Interface edits in a nanobody designed against a Streptomyces acyl carrier protein

Target, acyl carrier protein: MTDQAVEEFGTESLVGILQELFGFPADVLAPTTTLDELGLDSLALLEMGAFLQERTGVEVGSRLGEISRSAPLDQVARTVAAALAR

Starting nanobody: DVQLVESGGGLVQPGGSLRLSCAASGFISNTDIMGWFRQAPGKEREFIGAILWGDGLTYYADSEQGRFTISRDNSKNTLYLQMNSLRPEDTAVYYCAKKDIRRPPPGYGYNFHYWGQGTLVTVSS

The site was largely helical. The target offered nonpolar side chains at Leu21, Phe22, Leu43, Leu46, Ala50 and Phe51, interspersed with polar Ser42 and Gln53 and acidic Glu47, Glu54 and Glu59. The starting nanobody met this surface with all three complementarity-determining regions (CDRs) and part of its framework. Residues are numbered sequentially along each chain, not by an antibody scheme.

All structures and outcomes were predicted computationally, and none was tested in the laboratory. Each mutant was made from, and compared with, the best design so far, called the baseline. Edits always refer to the nanobody.

The first mutant carried Ala50→Trp in CDR2, and predicted binding was greatly reduced. The alanine had only grazed target Leu43 and Leu46, and with tryptophan the complex could not be modelled reliably. A lightly contacting residue need not have free space beside it, and the indole ring probably did not fit.

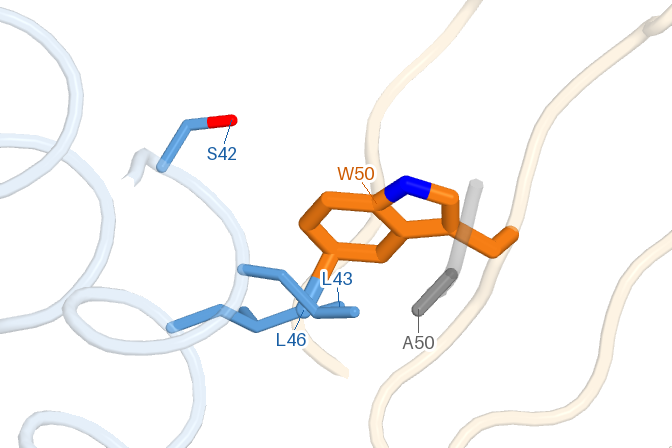
Ala50→Trp is shown with target Ser42, Leu43 and Leu46, with the old side chain gray, the new one orange and target residues blue. Each close-up shows one of several predicted models, with close polar atoms joined by dashes; the text goes by what most predictions agree on, which may be fewer bonds.

Thr31→His in CDR1 together with Gly107→Met in CDR3 sharply reduced predicted binding. Thr31 had rested against target Gln53 and Glu54 and hydrogen-bonded to the latter, while Gly107 had no consistent contact. No dependable binding mode emerged. Either the loss of the small hydroxyl side chain or a less flexible CDR3 could have been responsible.

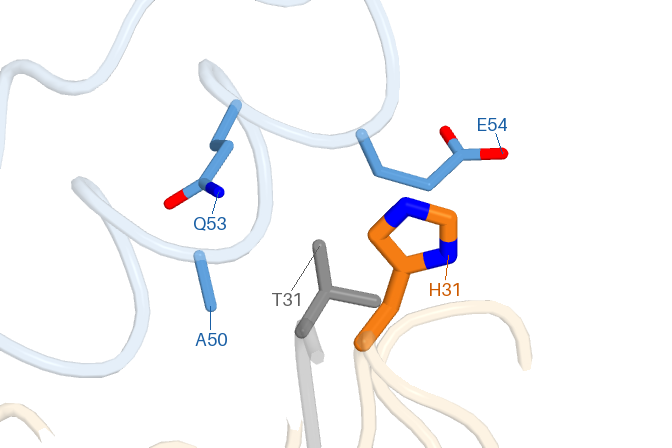
Thr31→His is shown beside target Ala50, Gln53 and Glu54.

With Tyr59→Gln in CDR2, predicted binding was improved. The tyrosine had contacted target Ser42, Leu45, Leu46 and Gly65 and hydrogen-bonded to the backbone of Gly61 and Gly65. Glutamine kept only the contacts with Ser42 and Leu46, so the contacts alone did not explain the gain, although a flexible polar side chain may have been easier to accommodate than a rigid ring. This mutant became the baseline.

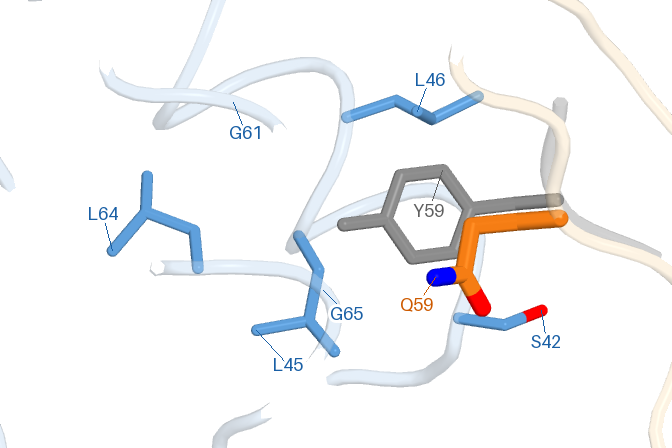
Tyr59→Gln is shown among target Ser42, Leu45, Leu46, Gly61 and Gly65.

Thr31→Arg greatly reduced predicted binding. Arginine formed a salt bridge with target Glu54 but gave up threonine's contact with Gln53, and nanobody Ile101 no longer lay against Glu54. The new charge pair apparently did not compensate for the close fit of the shorter residue.

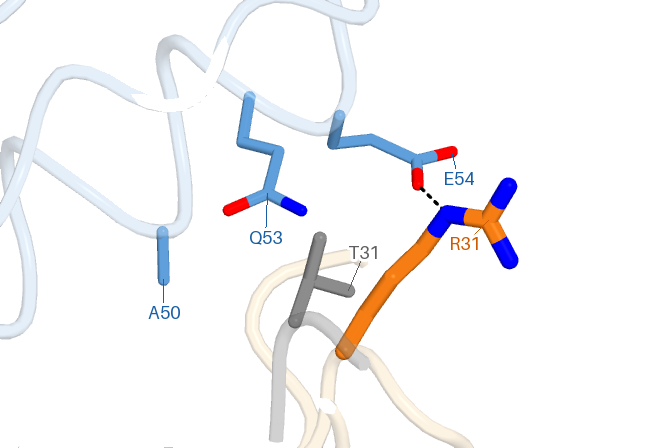
Thr31→Arg appears with target Ala50, Gln53 and Glu54.

Asn30→Leu in CDR1 left predicted binding essentially unchanged. Both side chains merely brushed target Gln53, suggesting a peripheral position. Elsewhere, nanobody Lys99 lost its salt bridge with target Glu47 and nanobody Tyr110 lost contact with target Leu43, at no evident net cost. The edit was not kept.

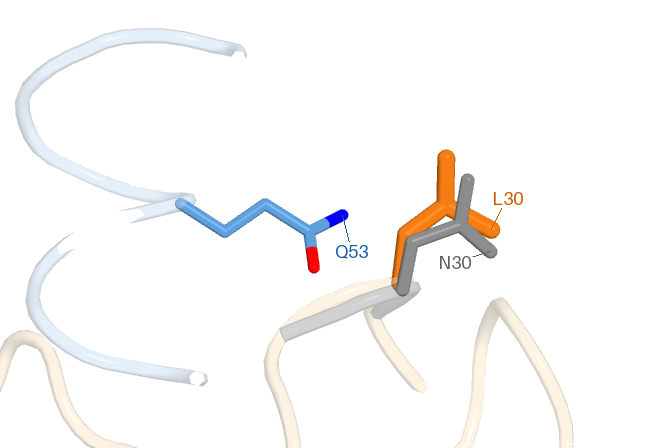
Asn30→Leu is drawn next to target Gln53.

For the CDR1 pair Thr31→Ala and Ile33→Leu, predicted binding was reduced. Alanine scarcely reached target Glu54 and lost both the hydrogen bond and the Gln53 contact. Leucine met the same target residues as isoleucine, namely Leu46, Glu47 and Ala50. The contacts pointed to position 31, although the altered branching at 33 could also have mattered.

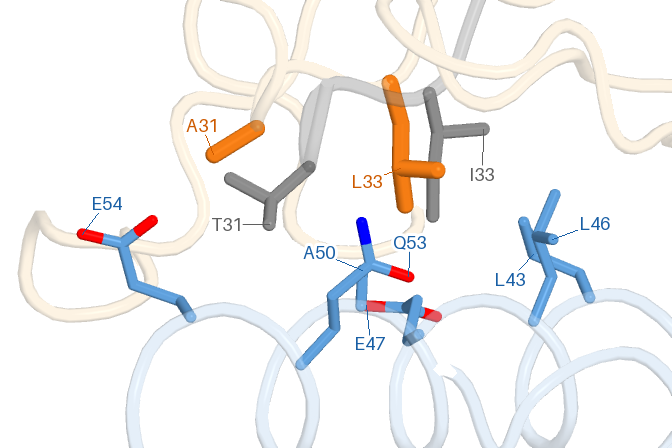
Thr31→Ala and Ile33→Leu are shown with target Leu46, Glu47, Ala50, Gln53 and Glu54.

After Arg102→Ser in CDR3, predicted binding was about the same. Serine lay against target Glu54 as arginine had, while nanobody Tyr110 lost its contact with target Leu43. A positive charge at 102 thus seemed dispensable despite the acidic neighbour. The baseline retained arginine.

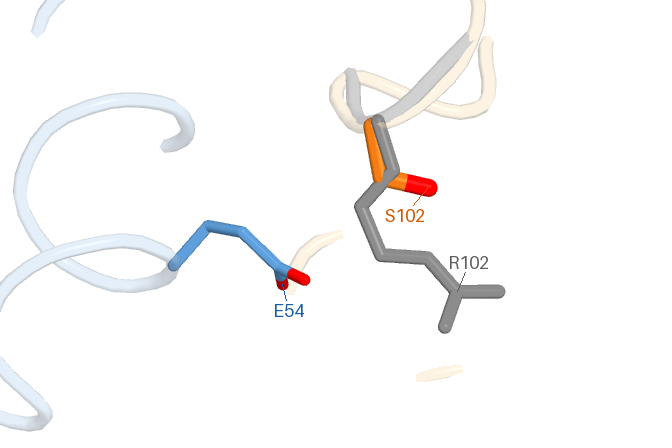
Arg102→Ser is shown beside target Glu54.

Combining Ile33→Arg with Ile51→Val in CDR2 reduced predicted binding severely. Ile33 had covered target Leu46, Glu47 and Ala50, whereas Ile51 had only skimmed Leu46. The mutant could not be placed on the target with confidence. A long, charged side chain on a mostly nonpolar patch seemed the likelier cause, but the edits were not tested separately.

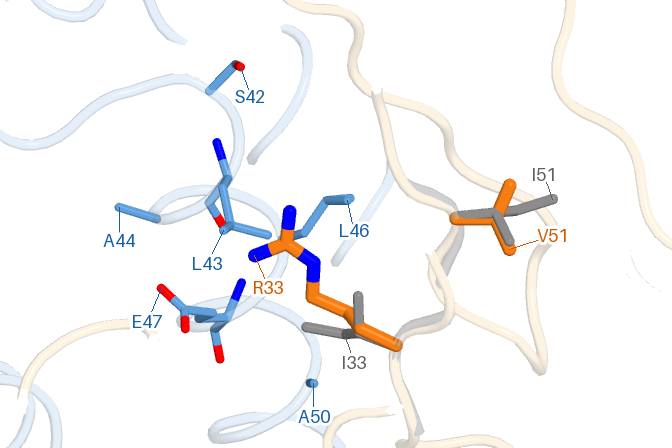
Ile33→Arg and Ile51→Val are overlaid on the earlier design's pose, near target Leu43, Leu46, Glu47 and Ala50.

The next mutant paired Asp55→Ser in CDR2 with the reversion Gln59→Tyr, and predicted binding was greatly reduced. Serine removed a negative charge near target Glu59 and made little contact with it. Tyrosine regained its former contacts, including the hydrogen bonds to the target backbone at Gly61 and Gly65. The result agreed with the earlier preference for glutamine, though serine's share in the loss remained unknown.

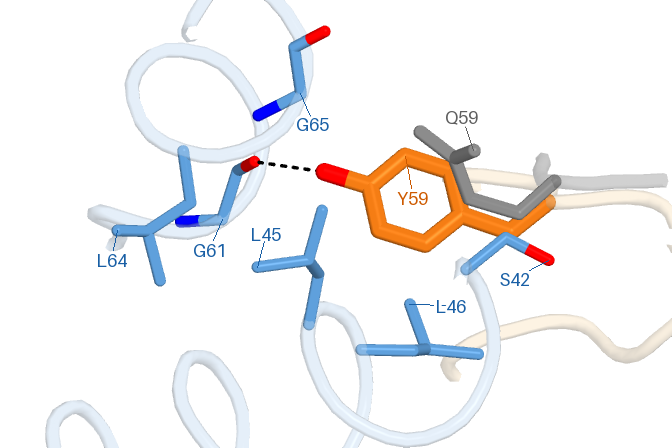
Gln59→Tyr appears among target Ser42, Leu45, Leu46, Gly61 and Gly65.

Gln59→His reduced predicted binding. Histidine still touched target Ser42 but no longer Leu46, and nanobody Tyr110 came away from target Leu43. Both rings tried at 59 had fared worse than glutamine, perhaps because its flexible chain adapted better to the surface.

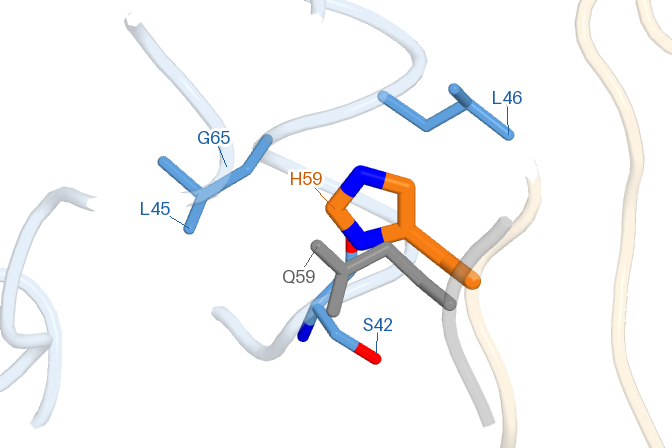
Gln59→His is shown with target Ser42, Leu45, Leu46 and Gly65.

With Leu52→Val in CDR2, predicted binding was effectively unchanged. Leucine had leaned on target Ala50, and valine leaned on target Leu46 instead. One nonpolar contact seemed to substitute for the other, and leucine stayed in the baseline.

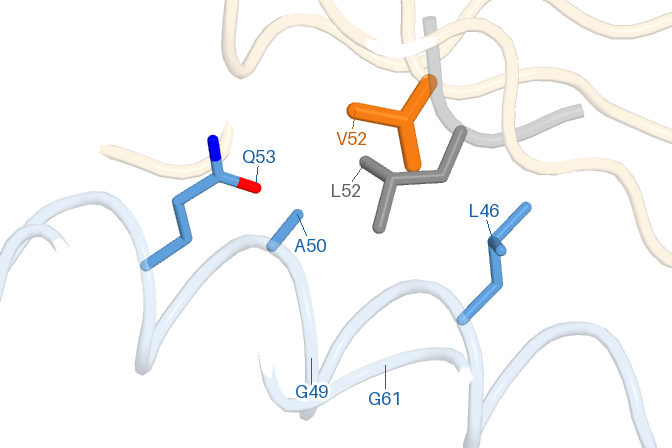
Leu52→Val is drawn with target Leu46, Gly49, Ala50 and Gln53.

Phe112→Tyr in CDR3 strongly reduced predicted binding. The ring remained against target Leu43 and gained contact and a hydrogen bond with target Glu47, while nanobody Tyr108 picked up target Gly23. These added contacts did not account for the loss. One possibility was that removing water from the hydroxyl and the carboxylate cost more than their bond returned.

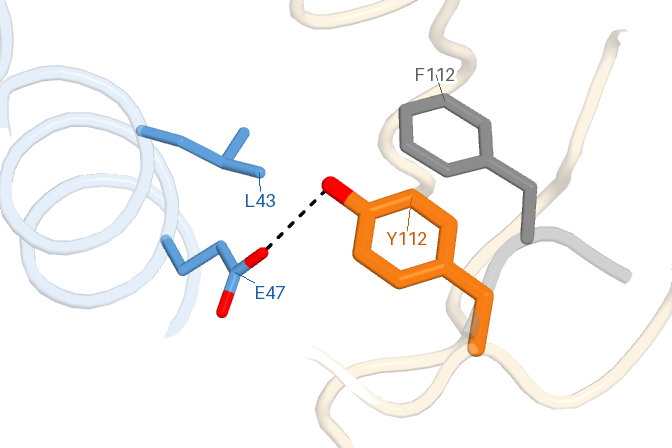
Phe112→Tyr is shown beside target Leu43 and Glu47.

When Ile33→Thr was combined with Ile101→Thr in CDR3, predicted binding was greatly reduced. Between them, the isoleucines had covered target Leu21, Leu46, Glu47, Ala50, Phe51 and Glu54, and the mutant gave no reliable complex. Threonine branches like isoleucine but is smaller and polar, so the pair probably stripped too much nonpolar surface from the centre of the interface.

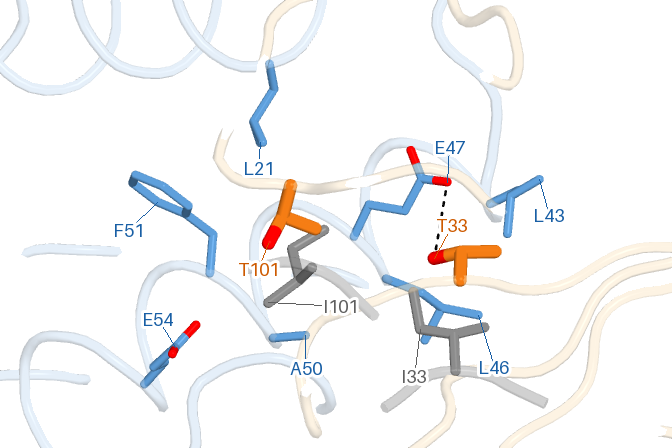
Ile33→Thr and Ile101→Thr appear with target Leu21, Leu46, Glu47, Ala50, Phe51 and Glu54.

Ile101→Leu with Arg102→His produced a large reduction in predicted binding. Leucine held on to target Ala50, Phe51 and Glu54 but not Leu21 or Glu47. Histidine hydrogen-bonded to Glu54, while nanobody Thr31 lost its own bond to that residue and nanobody Ile33 lost target Ala50. The CDR3 edits appeared to disturb CDR1, though neither could be blamed alone.

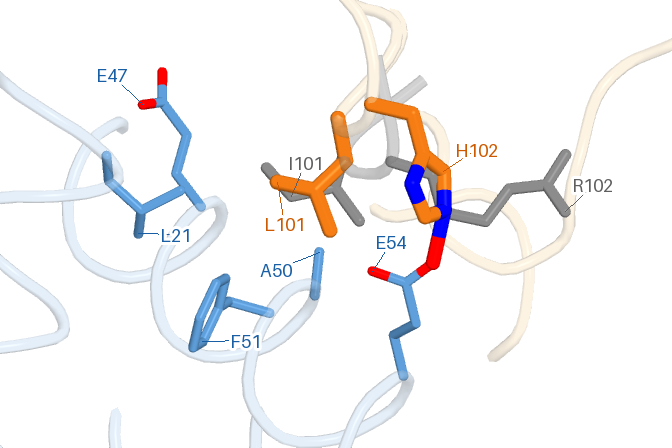
Ile101→Leu and Arg102→His are shown with target Leu21, Glu47, Ala50, Phe51 and Glu54.

In the mutant carrying Thr31→Phe and Leu52→Asp, predicted binding was reduced. Phenylalanine touched target Glu54 without a hydrogen bond and lost Gln53. Aspartate made only glancing contact with target Leu46, Ala50 and Gln53, where leucine had sat against Ala50. Both edits plausibly contributed, one by removing a hydroxyl and the other by placing a charge beside nonpolar residues.

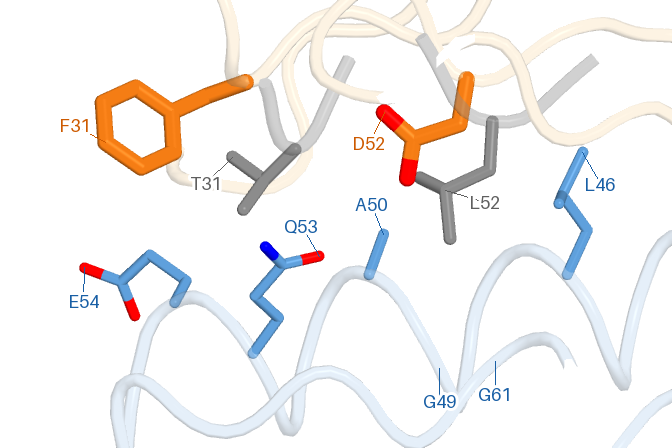
Thr31→Phe and Leu52→Asp are drawn near target Leu46, Ala50, Gln53 and Glu54.

Asp55→Asn together with Lys99→Val in CDR3 improved predicted binding. Asparagine, similar in shape to aspartate but neutral, presumably relieved repulsion from target Glu59. Valine gave up lysine's salt bridge to target Glu47 and made no lasting target contact, and nanobody Ile101 also left Glu47. In exchange, nanobody Asn111 hydrogen-bonded to target Glu47 and the backbone of target Leu21, and nanobody Pro105 settled against Leu21, suggesting that CDR3 had adjusted. Neither edit was isolated, and both entered the baseline.

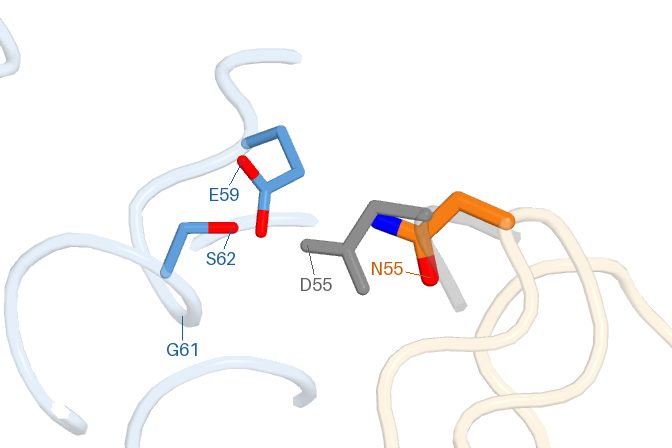
Asp55→Asn is shown with target Glu59, Gly61 and Ser62.

Tyr110→Arg in CDR3 reduced predicted binding. Arginine kept the contact with target Leu43 and added a salt bridge to target Asp41. Target Glu47 regained contact with nanobody Ile101 but lost its packing with nanobody Asn111. The charge pair may have been worth less than an aromatic ring on the leucine and the previous arrangement of the loop.

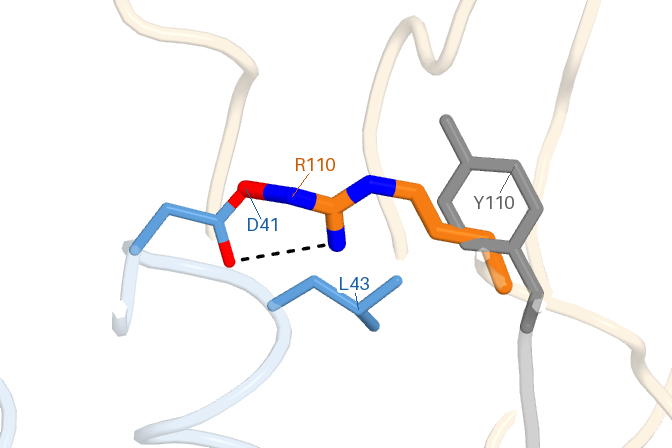
Tyr110→Arg appears beside target Asp41 and Leu43.

With Ile33→Trp, predicted binding was greatly reduced. The nanobody shifted on the target, and tryptophan kept target Leu46 but exchanged Glu47 and Ala50 for Ser62 and a hydrogen bond to Glu59. Nanobody Thr31 left target Glu54 and hydrogen-bonded to Gln53, while nanobody Leu52 met target Glu59. The ring was probably too large for the space isoleucine had filled.

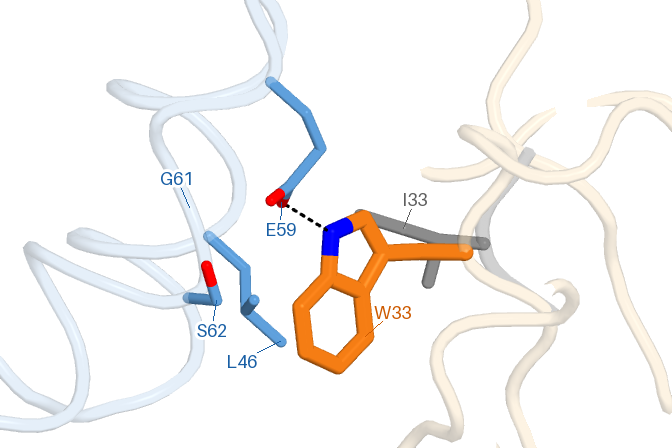
Ile33→Trp is shown with target Leu46, Glu59, Gly61 and Ser62, with the old nanobody laid onto the new pose.

The CDR2 pair Ala50→Ser and Leu52→Asn sharply reduced predicted binding. The alanine had lain at the edge of target Leu43 and Leu46, and the leucine against target Ala50. No trustworthy complex was obtained with both made polar, consistent with this part of CDR2 needing to present a nonpolar face.

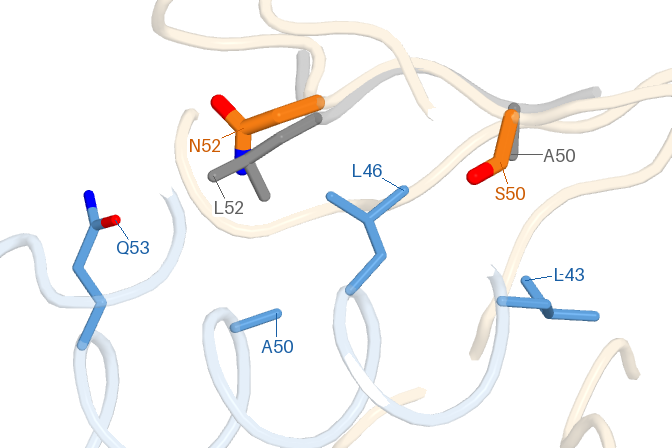
Ala50→Ser and Leu52→Asn are overlaid on the earlier design's pose, near target Leu43, Leu46, Ala50 and Gln53.

The best design overall carried Asp55→Asn, Tyr59→Gln and Lys99→Val. Its predicted binding was greatly improved over the start, and its interface was modelled with confidence.

Final nanobody: DVQLVESGGGLVQPGGSLRLSCAASGFISNTDIMGWFRQAPGKEREFIGAILWGNGLTQYADSEQGRFTISRDNSKNTLYLQMNSLRPEDTAVYYCAKVDIRRPPPGYGYNFHYWGQGTLVTVSS

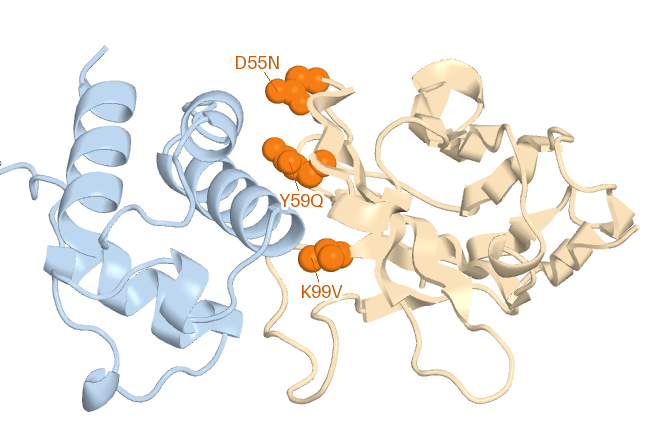
The whole final complex is shown with the target pale blue, the nanobody pale orange and the side chains that differ from the start as orange spheres.

Taken together, the predictions favored a closely fitted nonpolar centre. Nanobody Ile33 and Ile101 covered the target helix around Leu46, Ala50 and Phe51, nanobody Leu57 also met Leu46, and the nanobody's aromatic Phe47, Tyr110 and Phe112 gathered on target Leu43. Small alanine was preferred at nanobody position 50, and either leucine or valine served at 52.

Around that centre, the predictions favored neutral polar side chains on the nanobody: Thr31 bonding to target Glu54, Gln59 against target Ser42 and Leu46, and Asn111 bonding to target Glu47 and the Leu21 backbone. Uncharged Asn55 and Val99 were favored as a pair, while positions 30 and 102 tolerated the single edits tried. The predictions argued against tryptophan at 33 or 50, rings at 59, a hydroxyl on the ring at 112 and combinations that made the centre polar. They also argued against adding arginine at 31 or 110 to pair with the target's acids, since those salt bridges formed and predicted binding was still reduced.